Mutations at the interface of a nanobody and a Flavobacteriaceae lipocalin

The starting design is a 112-residue nanobody that sits against a lipocalin family protein from Flavobacteriaceae, mainly on strands rich in aromatic and acidic residues. All structures and effects described come from prediction, and real binding may differ.

Target: MKQLTRIFLALSIGIFFSCTSDDDSTSPSLSNAELIIGSWTWTAQSENGVTEDLSNCNLLETYVYNGTQAEQTDYYGDACDQSYSSTENYSIDGNILTFSDVDDETDFYSEEIIELNATTLKLKYVETYQSETFTYIDTYTKIN

Starting nanobody: EVQLVESGGGLVQAGGSLRLSCVASGISIKYHPTAWYRQPPGNERDWVATIHSKSTAYADSVKGRFTVSRDNAKNTLYLQMNSLEPEDTATYYCWDKRGMIWGQGTLVTVSS

Folding the sequences together gives this model.
């Protein structure tokens, strides 16, 4: 925590120390914790690099981060007219997003933030089963 | 490979009960929405119930009769079906949102 204070102007700044080809210009952008706040829709998924088609109901889903809790609303039925919402606590440490059960903090899982800016969130989740690795990348788009 | 395997289907008389199981391998079902769907003969697949974390949701046609639950240690999803009616006759599938994957189905037949 305290290490960051000393260099902030330069770190604005975290990659600023190359000299001869000097650039410069990097100021700290908003943190992942700040950027994730808001509402998102699920817009793409891949498994091991192969894109999966999302259903019409999937495209209606919303994912809302408020600073401490994430709320997900899913849709079901032929007309996607039956909805269900669930809430988890979340925290971010660097590029690791951790979700935990609201009643039991020992019940948690993590995903890697591989892209996050004002419009796009990409989360990576890796599962290993019987020595096979399954990599899932989910892409979300910010709701204006 | 990611697989979901349903079991527990069979023939039951109206008013009876069955418990379906769906065992997942290659993916943990604990952290993502998992659901039961059913496909009545000659019809499209209909949503039945979803569990995500500790929260559950049900189609109106099964509320109060069916209960979805999960055993995380066994990576297994369950559907307890009580007060079965002939209209509950269908092939029942589990579905996992993370893997975007269906099981093979288990047939439930409710006779009058």
């Amino acid at each position: 925590m305290k290490q960051l204070t000393r260099i902030f102007l330069a770190l604005s700044i975290g990659i600023f120390f190359s000299c001869t080809s000097d650039d410069d210009s990097t100021s700290p952008s908003l943190s992942n914790a700040e950027l994730i706040i808001g509402s998102w829709t699920w817009t793409a998924q891949s498994e091991n690099g192969v894109t999966e088609d999302l259903s019409n109901c999937n495209l209606l889903e919303t994912y809302v981060y408020n600073g401490t809790q994430a709320e997900q609303t899913d849709y079901y039925g032929d007309a996607c007219d039956q909805s269900y919402s669930s809430t988890e606590n979340y925290s971010i440490d660097g590029n690791i997003l951790t979700f935990s059960d609201v009643d039991d903090e020992t019940d948690f899982y993590s995903e890697e933030i591989i892209e996050l800016n004002a419009t796009t969130l990409k989360l990576k989740y890796v599962e290993t089963y019987q020595s096979e690795t399954f990599t899932y990348i989910d892409t979300y788009t910010k709701i204006n | 490979e990611v697989q979901l395997v349903e079991s527990g289907g069979g023939l039951v008389q109206a008013g009876g009960s069955l418990r379906l199981s769906c065992v997942a391998s290659g993916i943990s079902i604990k952290y993502h929405p998992t659901a039961w769907y059913r496909q009545p003969p000659g019809n499209e697949r209909d949503w039945v119930a979803t569990i995500h974390s500790k929260s559950t949701a049900y189609a109106d046609s099964v509320k109060g009769r069916f209960t979805v639950s999960r055993d995380n240690a066994k990576n297994t999803l369950y559907l307890q079906m009580n007060s079965l009616e002939p209209e509950d006759t269908a092939t029942y599938y589990c579905w996992d949102k993370r893997g975007m994957i269906w099981g093979q189905g288990t047939l439930v037949t409710v006779s009058s």

Numbering is sequential along each chain, not by an antibody scheme. The binder's CDR1 lies along target D107 to Y109, CDR2 meets target Y76, Y84, S86 and D101, and CDR3 spans target W42 to D138. Framework W47 rests on target Y76 and Q82. Mutations always refer to the binder.

1. The binder bearing H52Y is predicted to stick to the target less well than the running best, here the starting design. In CDR2, H52 hydrogen-bonds to target S86. The larger tyrosine may not fit this arrangement, but the variant has no reliable pose to confirm that. H52 stays.

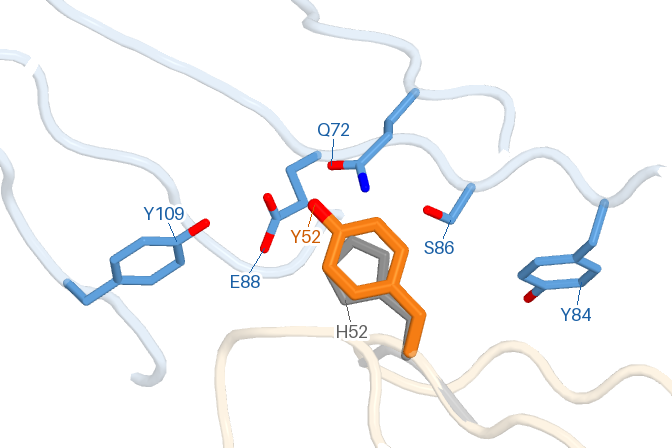
H52Y overlaid on the earlier pose near target Y84, S86 and E88, with the old side chain gray, the new one orange and target residues blue. Throughout, dashed lines are the polar contacts of just the one model drawn; some don't hold up in repeat predictions, and the text doesn't count them.

2. The G26Q, Y31F and M100N mutations together roughly spare predicted affinity. In CDR1, Q26 lies against target Y129, which binder S25 leaves, and hydrogen-bonds to target Q130. Lacking a hydroxyl, F31 keeps the contacts with target F108 and Y109 but loses the hydrogen bond to the F108 backbone. In CDR3, N100 gives up methionine's contacts with target W42 and L54. Gains and losses may cancel, and none of the mutations is kept.

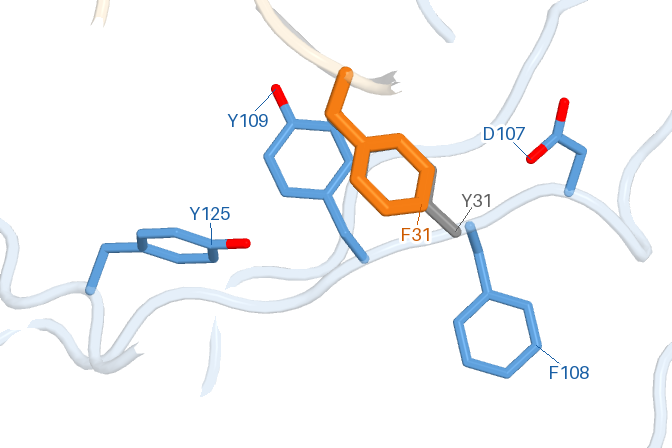
Y31F with target D107, F108, Y109 and Y125.

3. Flag on G26L, H32V and T50W: possible affinity loss. G26 and H32 in CDR1 only graze the target, whereas T50 in CDR2 rests on target Y76, where tryptophan could be too bulky. The variant's placement is uncertain and the cause cannot be isolated. All are discarded.

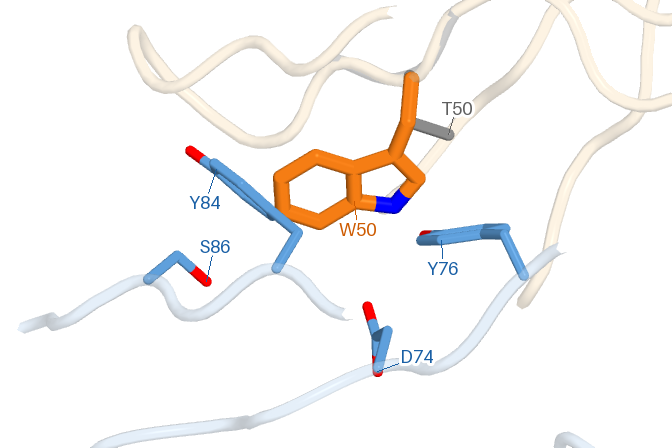
T50W overlaid on the earlier pose near target D74, Y76, Y84 and S86.

4. If S55T were made, binding to the target would probably be improved. In CDR2, threonine stays against target Y84 but loses serine's hydrogen bonds to it, so the contacts do not explain the gain. Its branched side chain might steady the loop. S55T enters the running best.

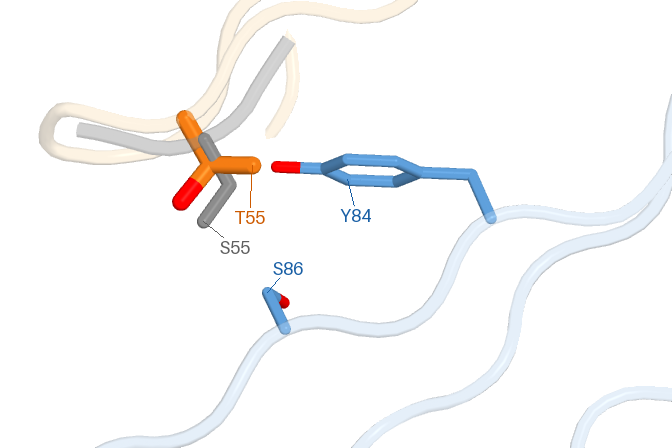
S55T with target Y84 and S86.

5. The binder bearing Y31V, A59T and M100Y is expected to hold the target less well than the running best. Valine removes the ring lying on target F108 and Y109, tyrosine puts a rigid ring beside target W42 and L54, and threonine replaces a CDR2 alanine that just brushes target Q82. With no dependable pose, the responsible change is unknown. None is retained.

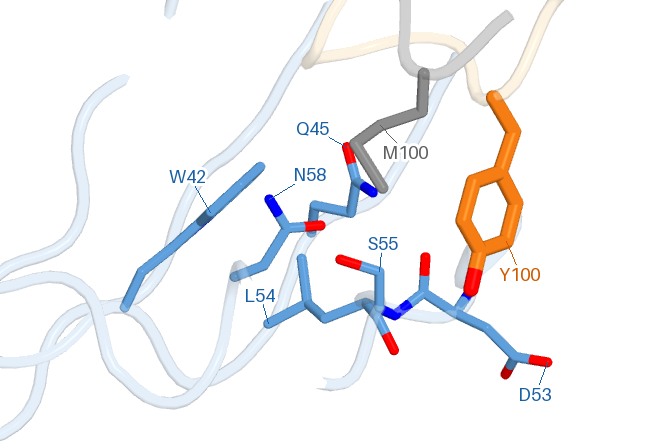
M100Y with target W42, Q45, D53 and L54.

6. The K30S mutation severely compromises predicted affinity. K30 in CDR1 forms a salt bridge with target D107, which short, neutral serine cannot replace. The variant cannot be placed reliably, but this lone change suggests that a long, positive side chain matters beside this acidic patch. K30 stays.

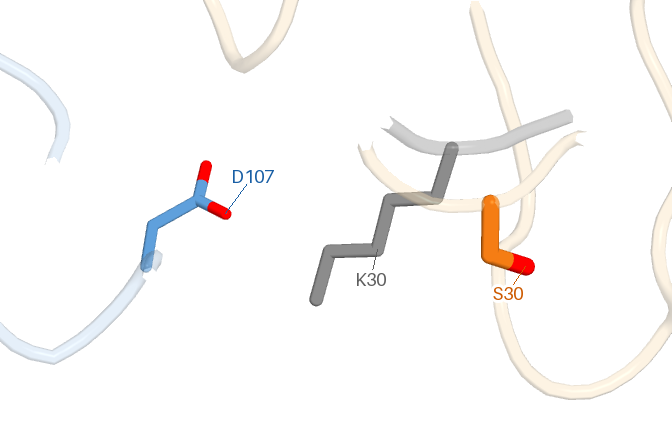
K30S with target D107.

7. Flag on S53H, R98Y and M100S: possible large affinity loss. R98 in CDR3 forms salt bridges with target E111 and D138 and lies against target Y125 and Y136. Tyrosine removes that charge, serine shortens the nonpolar side chain at 100, and histidine enlarges a CDR2 residue near target D101. The lost charge is a plausible cause, although it is not isolated and the pose is unresolved. The set is dropped.

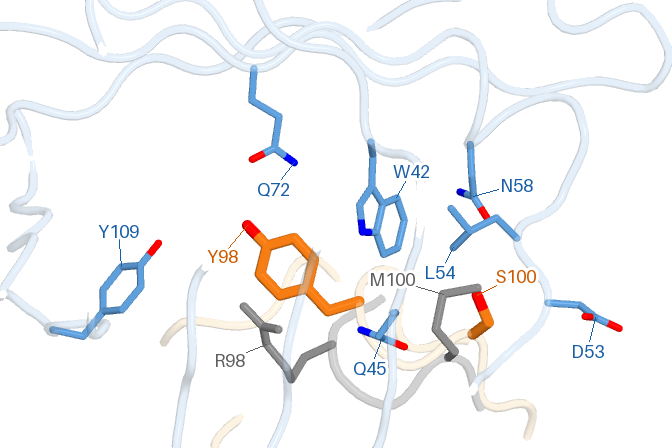
R98Y and M100S overlaid on the earlier pose near target W42, Q45, L54 and Y109.

8. If K97N, R98F and M100L were made, binding would probably be badly compromised. K97 lies against target W42, pairs with target E61 and D74, and hydrogen-bonds to target Y63. Neutralizing it along with R98 strips CDR3 of its salt bridges, a likelier cause than the conservative change to leucine. No trustworthy pose emerges, and the running best stands.

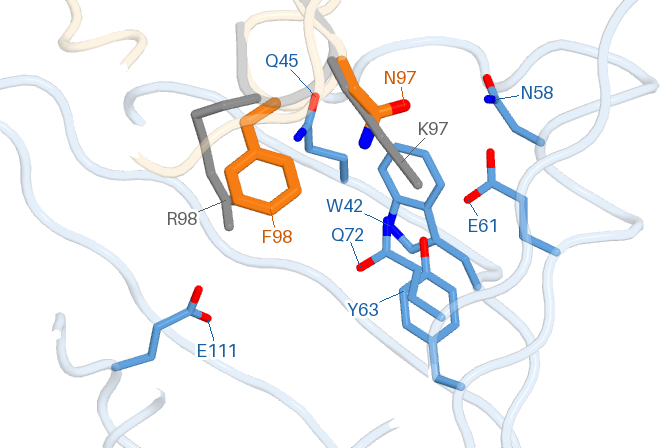
R98F and K97N overlaid on the earlier pose near target W42, E61, Y63 and E111.

9. The binder bearing Y31H is predicted to stick about as well as the running best. Histidine keeps contact with target Y109 and trades the hydrogen bond to the target F108 backbone for one to target D107. Framework E44 also moves away from the like-charged target D78. Position 31 appears to tolerate different rings, but Y31H is not adopted.

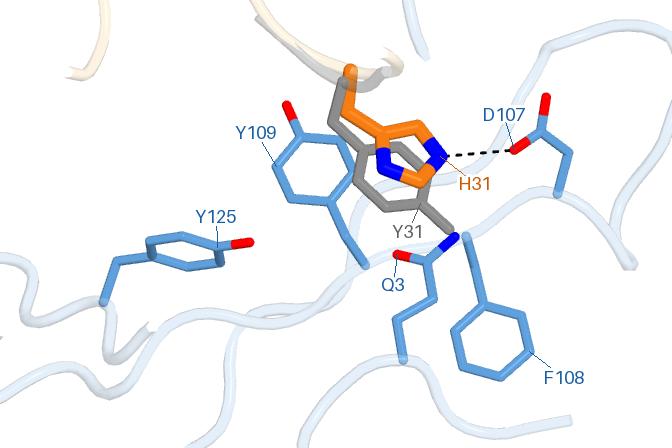
Y31H with target D107, F108, Y109 and Y125.

10. The H32T, T55L and R98F mutations sharply compromise expected affinity. In the running best, H32 touches target Y125 and T55 touches target Y84, while the new contacts cannot be determined. As in rounds 7 and 8, an aromatic residue replaces R98, which implicates its salt bridges without proving their role. Nothing is carried forward.

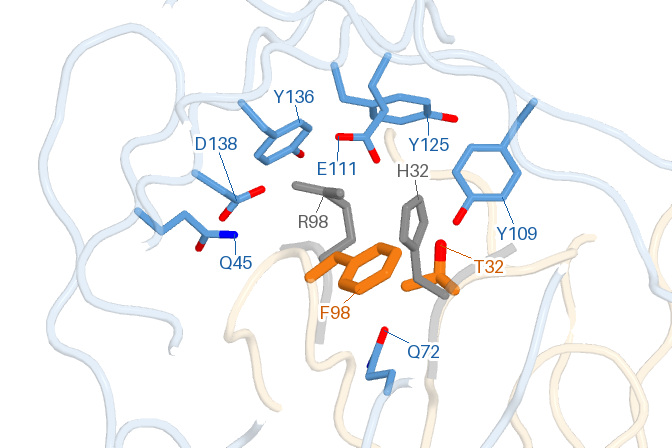
R98F and H32T overlaid on the earlier pose near target E111, Y125, Y136 and D138.

11. Flag on H52F, S53F and M100L: possible affinity gain. Where S53 only skims target D101, F53 spreads over target E88, S100, D101, D107 and Y109. F52 trades contacts with target Y84 and S86 for E88, and binder T50 leaves target Y76. L100 keeps target W42 and L54 and adds Q45 and E52. Broader surface coverage may explain the gain, though no mutation is isolated. The contrast with H52Y could reflect the missing hydroxyl or the accompanying changes. All three are kept.

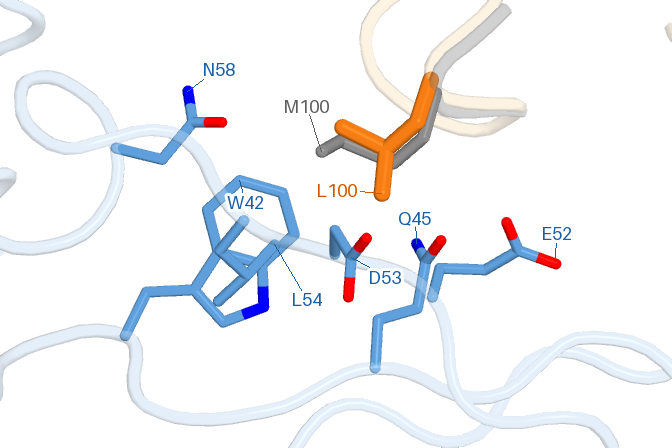
M100L with target W42, Q45, E52 and L54.

12. If F53R, A57L and L100R were made, binding would probably be greatly compromised. Arginines replace nonpolar residues that cover target Y109 and W42, respectively, and leucine adds bulk in CDR2 against target Y84. The pose is uncertain, but nearby acidic residues are apparently not enough to make this combination favorable. It is set aside.

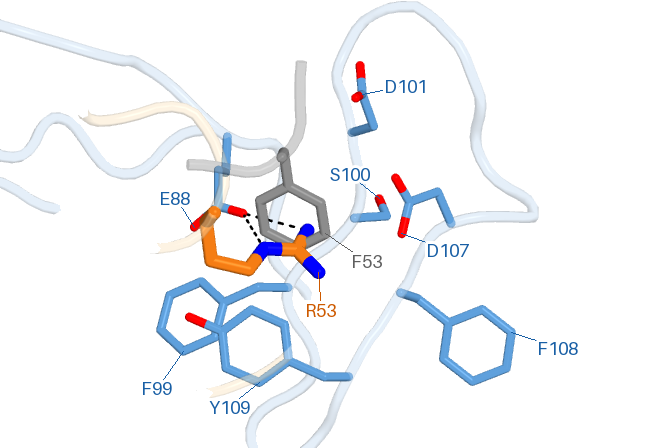
F53R with target E88, D101, D107 and Y109.

13. The binder bearing A57G is predicted to stick far better than the running best. Removing the methyl group leaves position 57 with little contact to target Y84, while binder F52 gains a backbone hydrogen bond to Y84 and binder L100 leaves target W42. The extra room or flexibility of glycine may let CDR2 settle against this strand. A57G is carried forward.

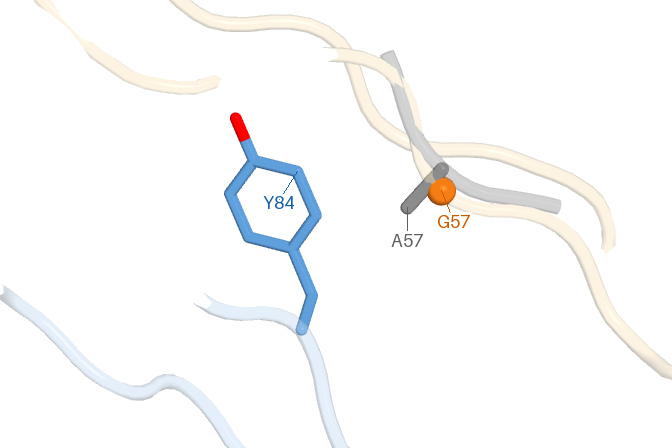
A57G with target Y84.

14. The Y31I, H32S and G99A mutations boost predicted affinity. Y31 by now rests only on target Y109, whereas I31 also reaches target Y125 and forms a backbone hydrogen bond with Y109. Binder K30 gains a hydrogen bond to the target F108 backbone. In CDR3, A99 sits against target Y136, which glycine only grazes. Neither residue at 32 makes lasting contact. A closer fit may underlie the gain, and all three join the running best.

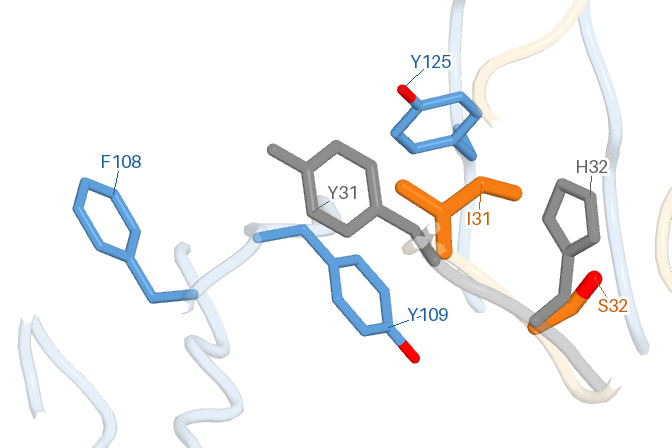
Y31I and H32S with target F108, Y109 and Y125.

15. Flag on I31Y, K54W and T56W: possible affinity loss. In CDR2, W54 covers target E88, F99 to D101 and D107 to Y109, and W56 makes a backbone hydrogen bond with target Y84. However, K54's salt bridges to target D101 and D104 disappear, and Y31 keeps only the side-on contact with target Y109. Binder S28 and K30 also lose hydrogen bonds to target E127 and F108. The added surface seems not to repay these polar losses, and the mutations are rejected.

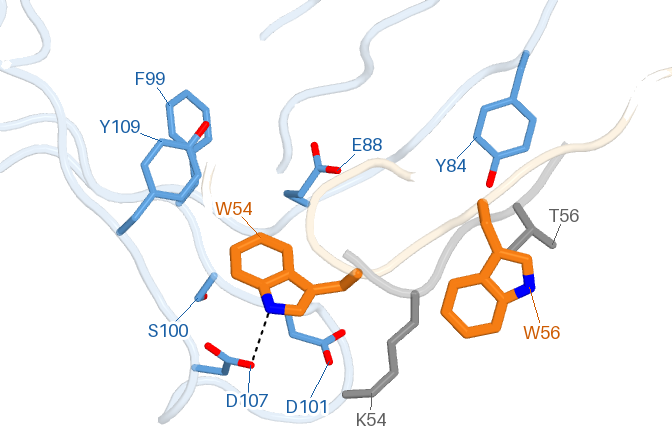
K54W and T56W with target Y84, E88, D101, D107 and Y109.

The best design overall comes from round 14 and carries Y31I, H32S, H52F, S53F, S55T, A57G, G99A and M100L. It is predicted to bind far better than the start, with a confidently modelled interface.

Final nanobody: EVQLVESGGGLVQAGGSLRLSCVASGISIKISPTAWYRQPPGNERDWVATIFFKTTGYADSVKGRFTVSRDNAKNTLYLQMNSLEPEDTATYYCWDKRALIWGQGTLVTVSS

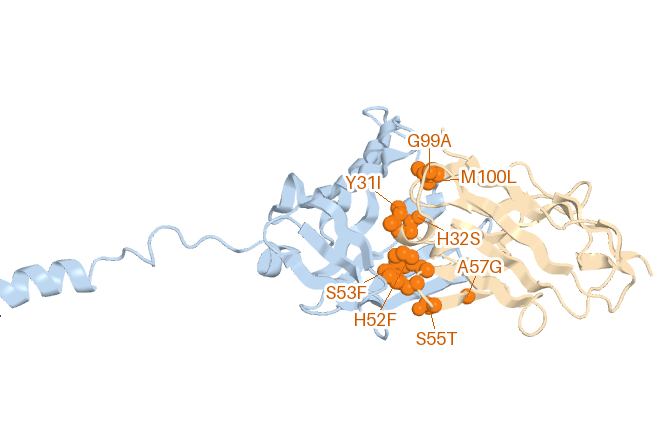
The final complex, with the target pale blue, the binder pale orange and side chains that differ from the start as orange spheres.

For this target, the predictions favor long, positive side chains at specific binder positions: K97 facing target E61 and D74, R98 facing target E111 and D138, K54 facing target D101 and D104, and K30 near target D107 and F108. Only K30 is tested alone. Around these, they favor phenylalanines at 52 and 53 over target E88 and Y109, I31 against target Y109 and Y125, A99 on target Y136 and L100 by target W42, each supported as part of a combination. Beside target Y84, single mutations support threonine at 55 and especially glycine at 57. They argue against removing the positive anchors, against tyrosine at 52 in the starting loop, and against assuming that more bulk or more charge will improve the fit.